# Fitting a nanobody to the copper chaperone CopZ

A tyrosine on the first strand of CopZ, a copper chaperone from Sulfobacillus, sits among leucines, valines and prolines at the site this nanobody faces.

Target sequence: MLTYDLKITGMHCVDCAHKVEAALQAVPGVTAAHVHYLKRRAQVTVENPTIVVDHLRQAVQAAGYDATPG

Starting nanobody: QVQLQESGGGLVQPGGSLRLSCAASGSIGFSHHMGWYRQAPGKQREPVAISTRDGIAAYAEPVKGRFTISRDNAQNKVYLQMNSLKPEDTAVYYCWLFDPGTKKSSWGQGTQVTVSS

Every structure here is computed, and every gain or loss of binding is a prediction drawn from the modelled interface, with nothing measured. Numbering runs sequentially along each chain rather than by an antibody scheme. Residues belong to the binder unless marked as the target's.

In the starting model, CDR2 pairs its backbone with the strand carrying that tyrosine, target Y4, while CDR3 rests against target T50 in a nearby loop.

## CDR3 and the CDR2 strand

K103 in CDR3 has no lasting contact with the target. Does the K103->G variant outperform the starting design at binding?

Result: No, they are predicted to perform alike, and the starting design stays. G103 finds no partner either, though I56 picks up target Y4. The lysine side chain appears to contribute little.

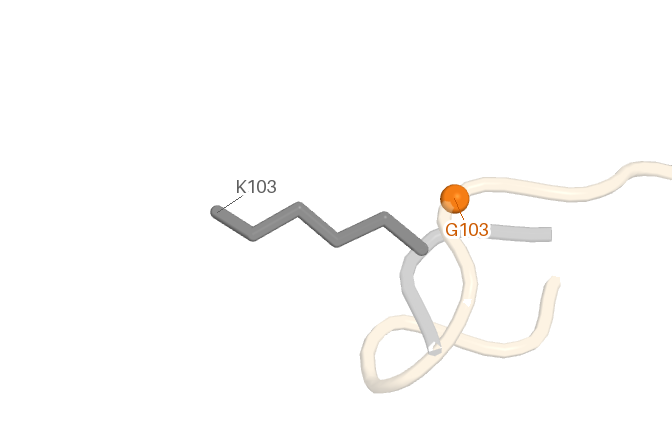
K103->G, with no target residue near enough to draw; close-ups show old side chains in gray, new ones in orange and target residues in blue. Here and below, any dashes link polar atoms that lie close in one sampled model; a bond that most other predictions lack is treated as absent in the text.

In CDR2, I56 rests on target L6, T68 and P69, and A58 on target L2 and Y4. Could I56->L with A58->I strengthen binding?

Result: No, predicted binding falls sharply, and the model cannot place the binder reliably. Isoleucine may crowd the target strand, or leucine may branch in an awkward place; the pair cannot separate these possibilities.

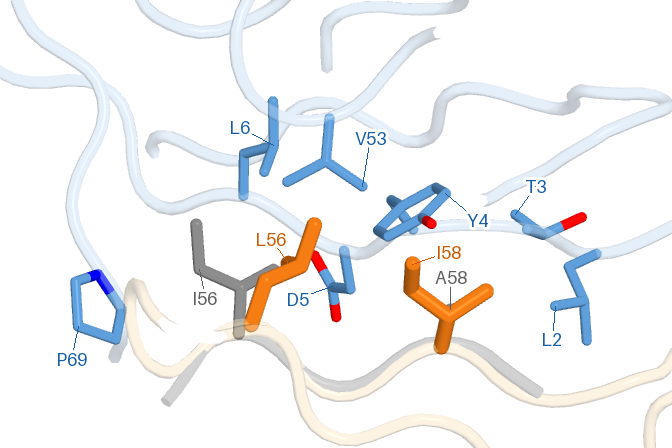
I56->L and A58->I laid onto the earlier design's pose, beside target L2, Y4, L6 and P69.

Does I56->P, which replaces that same contact with target L6, T68 and P69, gain or lose affinity?

Result: It loses a great deal of predicted affinity, and no dependable binding arrangement emerges. Proline has less reach and restricts the backbone, which probably disturbs both the packing and the neighbouring strand pairing.

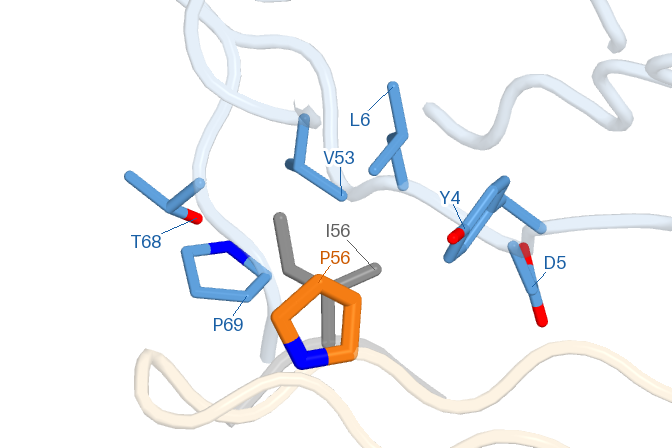
I56->P with target Y4, L6, V53, T68 and P69.

Binder D54 in CDR2 forms a salt bridge with R57 on the target's helix. Is the D54->N variant likely to gain or lose affinity?

Result: It is expected to lose heavily, and its position on the target becomes uncertain. Asparagine is similar in size but neutral, suggesting that the charge helps anchor this particular design.

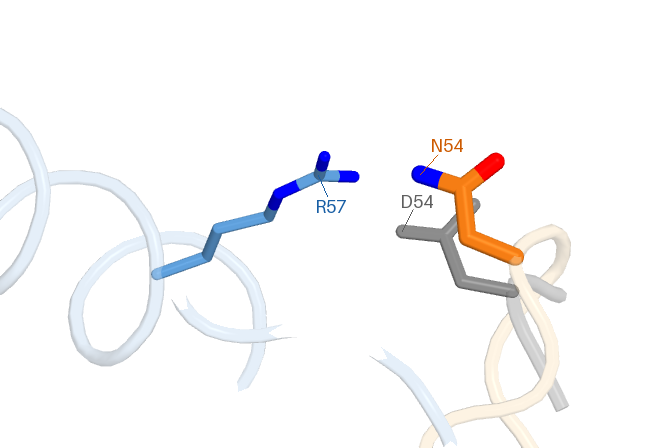
D54->N beside target R57.

The small A58 lies against target L2 and Y4. Does the A58->W variant outperform the best design so far, still the starting one?

Result: No, it is predicted to underperform badly, with no trustworthy placement. The paired strands probably leave too little room for tryptophan, a reading that also fits the earlier variant containing I58.

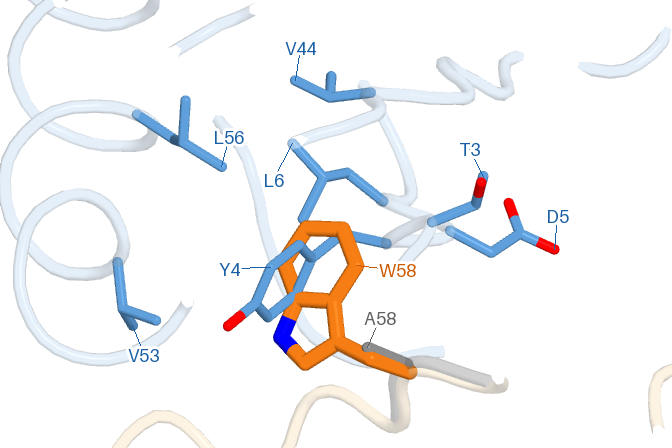
A58->W laid onto the earlier design's pose, among target Y4, L6, V44, V53 and L56.

## CDR2 between the target's strands and helix

I56 touches target L6, T68 and P69, while Y59, further along CDR2, shares a backbone hydrogen bond with target T3. Could I56->F with Y59->R boost binding?

Result: Yes, predicted binding improves, and both swaps are carried forward. F56 keeps the old contacts and adds target Y4, V53 and A67. R59 preserves the backbone bond, while binder D54 loses its salt bridge, evidently dispensable here. The phenyl ring plausibly fills a hydrophobic pocket more completely, although R59 may share the credit.

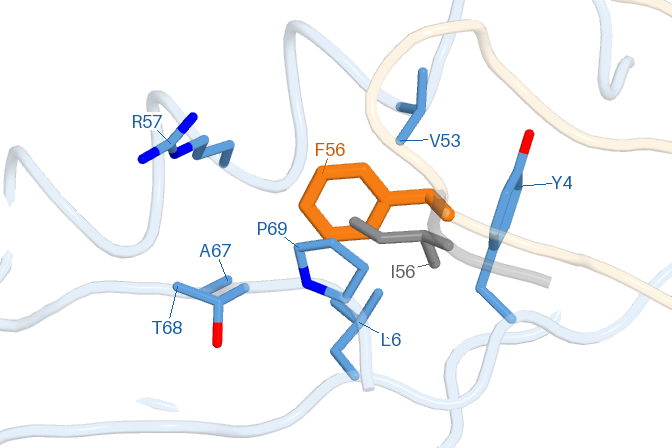
I56->F among target Y4, L6, V53, A67, T68 and P69.

G55 in CDR2 only grazes target P69. Does the G55->P variant gain or lose affinity compared with the best design so far?

Result: It loses predicted affinity and is dropped. P55 does settle against target P69, but the turn may need a backbone shape that glycine adopts easily and proline cannot.

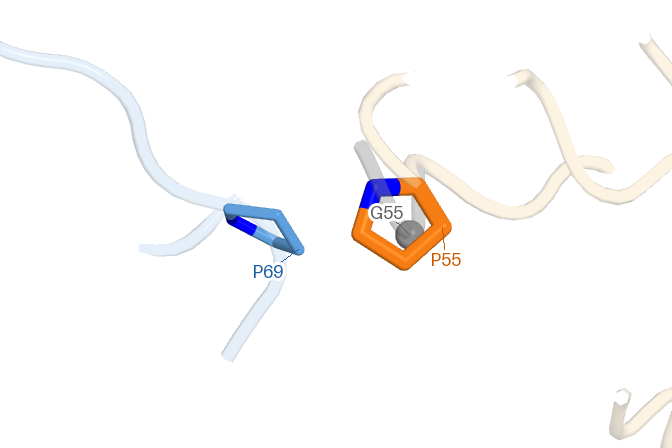
G55->P beside target P69.

I50 in CDR2 contacts target L2 and P49, and F56 occupies the pocket around target L6. Is I50->M with F56->V likely to gain or lose affinity?

Result: It is expected to lose affinity, so neither swap stays. M50 trades its contacts for target Y4, and V56 keeps only target L6, V53 and P69. The salt bridge to target R57 returns, as does a backbone bond between binder A57 and target D5. These apparently cannot offset the lost packing at one or both positions.

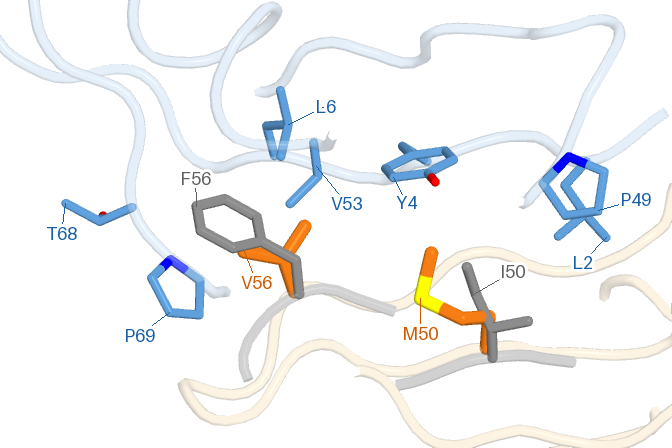
F56->V and I50->M with target L2, Y4, L6, P49, V53 and P69.

A57 in CDR2 brushes target T3, Y4 and D5, and W96 in CDR3 leans on target T50. Does the variant with A57->Y and W96->T outperform the best design so far?

Result: No, their computed binding is alike, and the swaps are left behind. Y57 touches the strand just as lightly, and T96 has no stable contact. Binder H33 now meets target V53 and binder F98 meets target I51, perhaps compensating for the missing tryptophan.

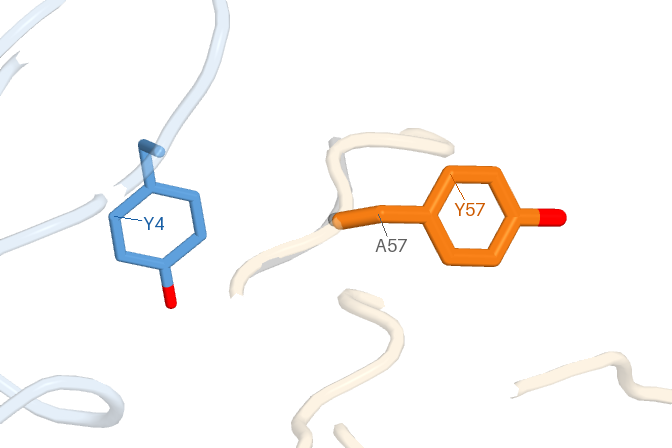
A57->Y beside target Y4.

## CDR1 and the CDR2 face

H33 in CDR1 sits against target T50. Could H33->I tighten binding?

Result: Yes, modelled binding improves, and I33 is kept. It only skims target P49, but framework residues Y37 and P47, along with W96, now close around that proline, while binder T52 loses its packing against target V53. The benefit seems indirect: replacing the polar ring may let the target loop settle against the binder's hydrophobic face.

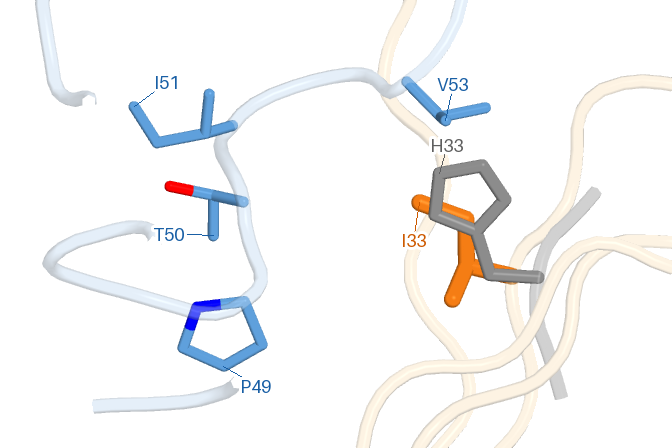
H33->I with target P49, T50, I51 and V53.

Binder D54 now lies at the edge of target P69, and R59 holds the backbone bond to target T3. Does D54->Y with R59->L gain or lose affinity?

Result: It loses much of its predicted affinity and is discarded. With no reliable complex, there are no contacts to explain why. Both swaps replace a charged side chain with a more hydrophobic one, and either could be responsible.

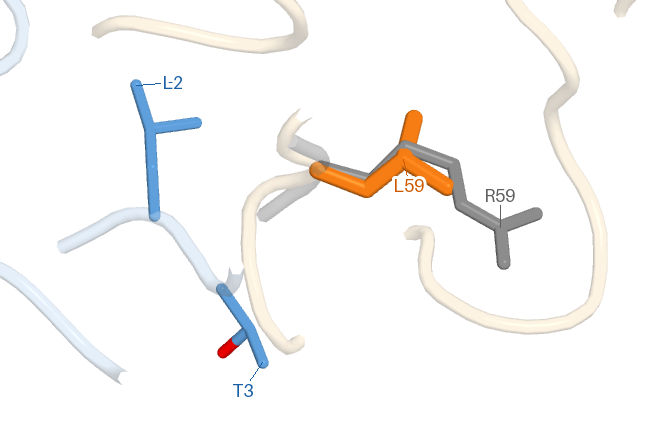
R59->L beside target L2 and T3.

F56 nestles among target Y4, L6, V53, A67, T68 and P69. Is the F56->Y variant likely to gain or lose affinity?

Result: A large loss is predicted, so F56 stays. Tyrosine retains most of the packing and hydrogen bonds to the backbone of target A67, while binder Y37 loses target P49. Fitting a hydroxyl into this largely nonpolar pocket probably costs more than the new bond repays.

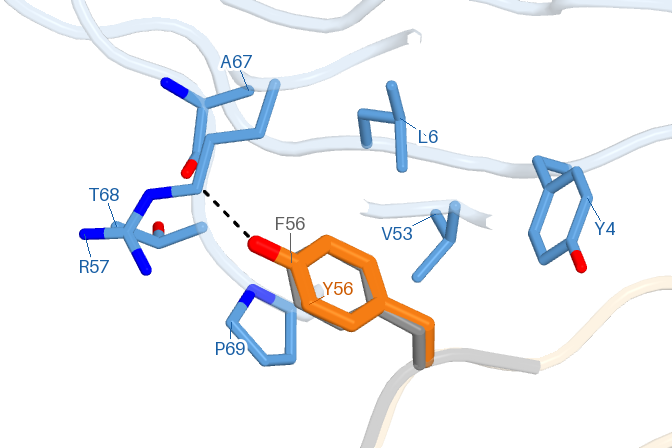
F56->Y among target Y4, L6, V53, A67, T68 and P69.

With phenylalanine in that same pocket as the comparison, does the F56->L variant bind better?

Result: No, it underperforms by a wide margin in the prediction and is dropped. L56 reaches target R57 but gives up target A67 and T68. Binder T52 regains target V53 and the salt bridge re-forms, while binder P47 loses target P49. Hydrophobicity alone seems insufficient, and the flat ring's shape probably matters.

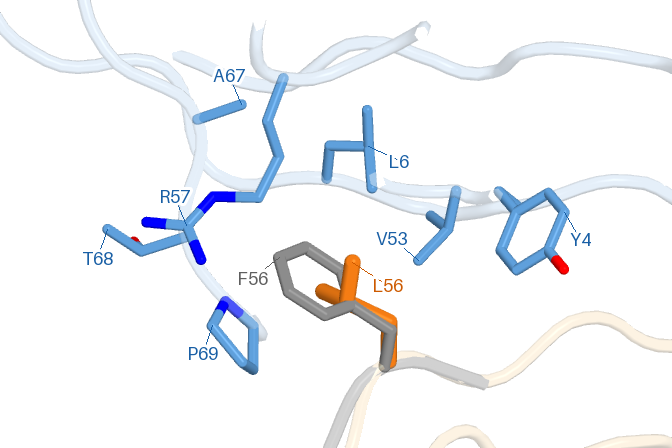
F56->L among target Y4, L6, V53, R57, A67, T68 and P69.

## The rim of the interface

A57 lightly touches target T3, Y4 and D5, and K103 has no regular partner. Could A57->T with K103->R boost binding?

Result: Yes, predicted binding rises, and both swaps are carried forward. T57 remains in light contact with the strand, while R103 hydrogen bonds to target T50. Arginine's longer reach may supply a bond that lysine misses, and threonine generally favors strand conformations. Neither contribution is isolated.

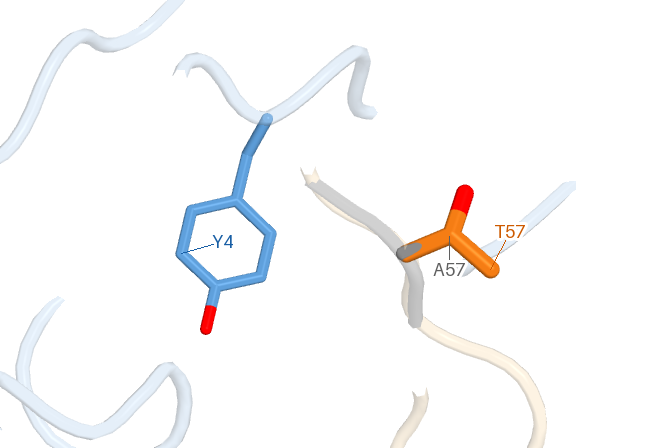
A57->T beside target Y4.

I33 skims target P49 and V52, and T57 skims target T3, Y4 and D5. Does I33->M with T57->Y gain or lose affinity compared with the best design so far?

Result: It loses modelled affinity and is set aside. M33 grazes target Y4 and P49, Y57 adds no firm contact, and binder P100 parts from target V52. Since Y57 appeared earlier in a neutral pair, methionine may be the cause, but losing threonine could also matter.

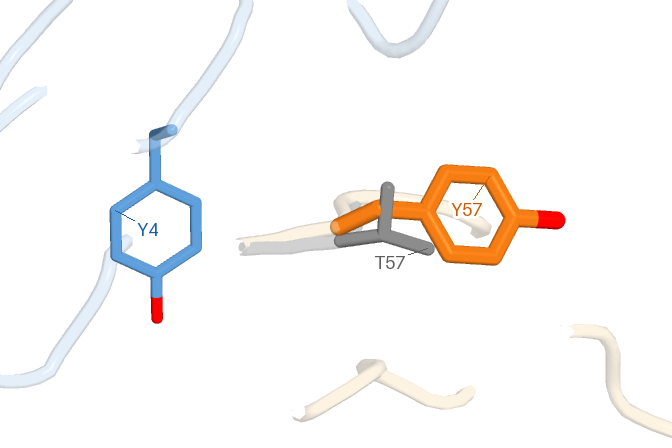
T57->Y beside target Y4.

S31 in CDR1 makes no consistent contact, while P100 in CDR3 rests on target V52. Is S31->N with P100->V likely to gain or lose affinity?

Result: Likely neither; predicted affinity holds, and the best design so far is unchanged. N31 just reaches the target's D54, and V100 still meets target V52. Either compact nonpolar side chain seems able to make that contact.

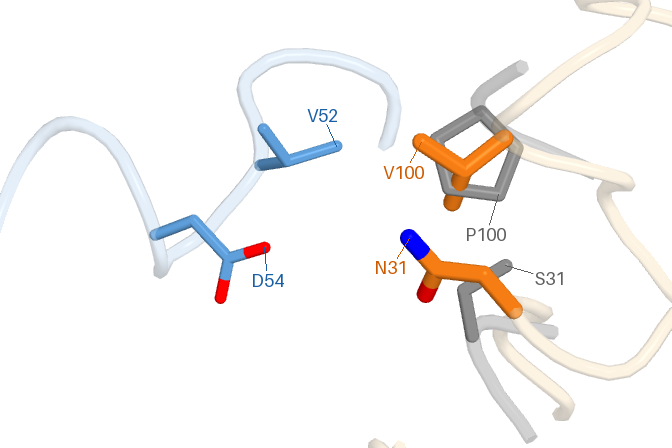
P100->V and S31->N with target V52 and D54.

K104 in CDR3 has no lasting contact with the target. Does the K104->R variant outperform the best design so far?

Result: No, they are predicted to bind alike, so K104 stays. R104 finds no partner either, and exchanging one positive side chain for another away from the target probably changes little.

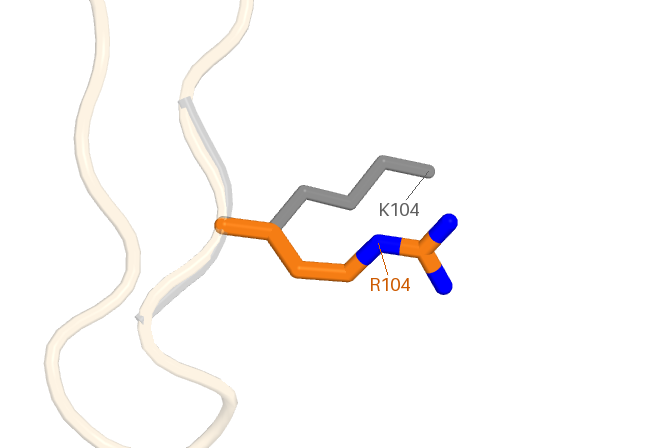
K104->R, with no target residue near enough to draw.

In CDR2, T52 makes glancing contact with target V53, and G55 with target P69. Could T52->Y with G55->F strengthen binding?

Result: No, computed binding drops steeply, and the swaps are rejected. The model finds no convincing placement. The rings may crowd the interface, or the turn may need its glycine, as G55->P also suggests.

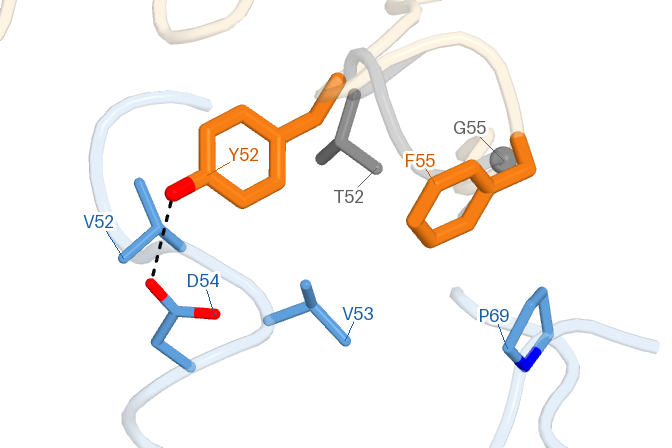
T52->Y and G55->F with target V52, V53, D54 and P69.

H32 in CDR1 has no stable partner, and R59 bonds through its backbone to target T3. Does H32->N with R59->Y gain or lose affinity?

Result: It loses predicted affinity, and neither swap is kept. N32 remains unengaged and Y59 preserves the backbone bond, so local contacts do not explain the loss. Further off, binder W96 gains target T50 while R103 loses its hydrogen bond to it, which may reflect a small shift of the binder.

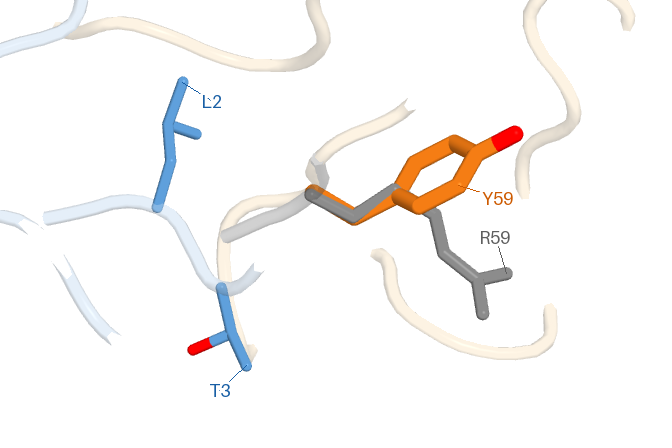
R59->Y beside target L2 and T3.

## The whole interface

The best design overall carries H33->I, I56->F, A57->T, Y59->R and K103->R. Its interface is modelled with confidence, and it is predicted to bind far better than the starting nanobody.

Final sequence: QVQLQESGGGLVQPGGSLRLSCAASGSIGFSHIMGWYRQAPGKQREPVAISTRDGFTARAEPVKGRFTISRDNAQNKVYLQMNSLKPEDTAVYYCWLFDPGTRKSSWGQGTQVTVSS

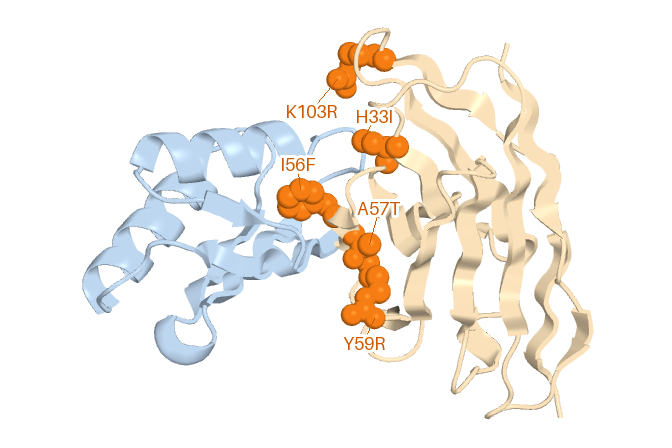
The final complex, with the target in pale blue, the binder in pale orange and side chains that differ from the start as orange spheres.

The predictions favor phenylalanine at binder position 56, filling the pocket lined by target Y4, L6, V53, A67, T68 and P69. Beside it, they favor a small residue at 58 against target L2 and Y4, and a backbone bond from 59 to target T3. Arginine at 59 and threonine at 57 belong to improved designs, though neither is tested alone.

Around target P49, the favored surface is hydrophobic, built from binder Y37, P47, I50 and W96, with isoleucine nearby at 33. CDR3 completes the interface, with F98 and a hydrogen bond from R103 at target T50, and a compact nonpolar residue at 100 against target V52.

The predictions argue against tyrosine, leucine or proline at binder position 56, bulk at 58, and replacing the glycine at 55. They also favor keeping binder D54, even though its salt bridge is absent from the final model.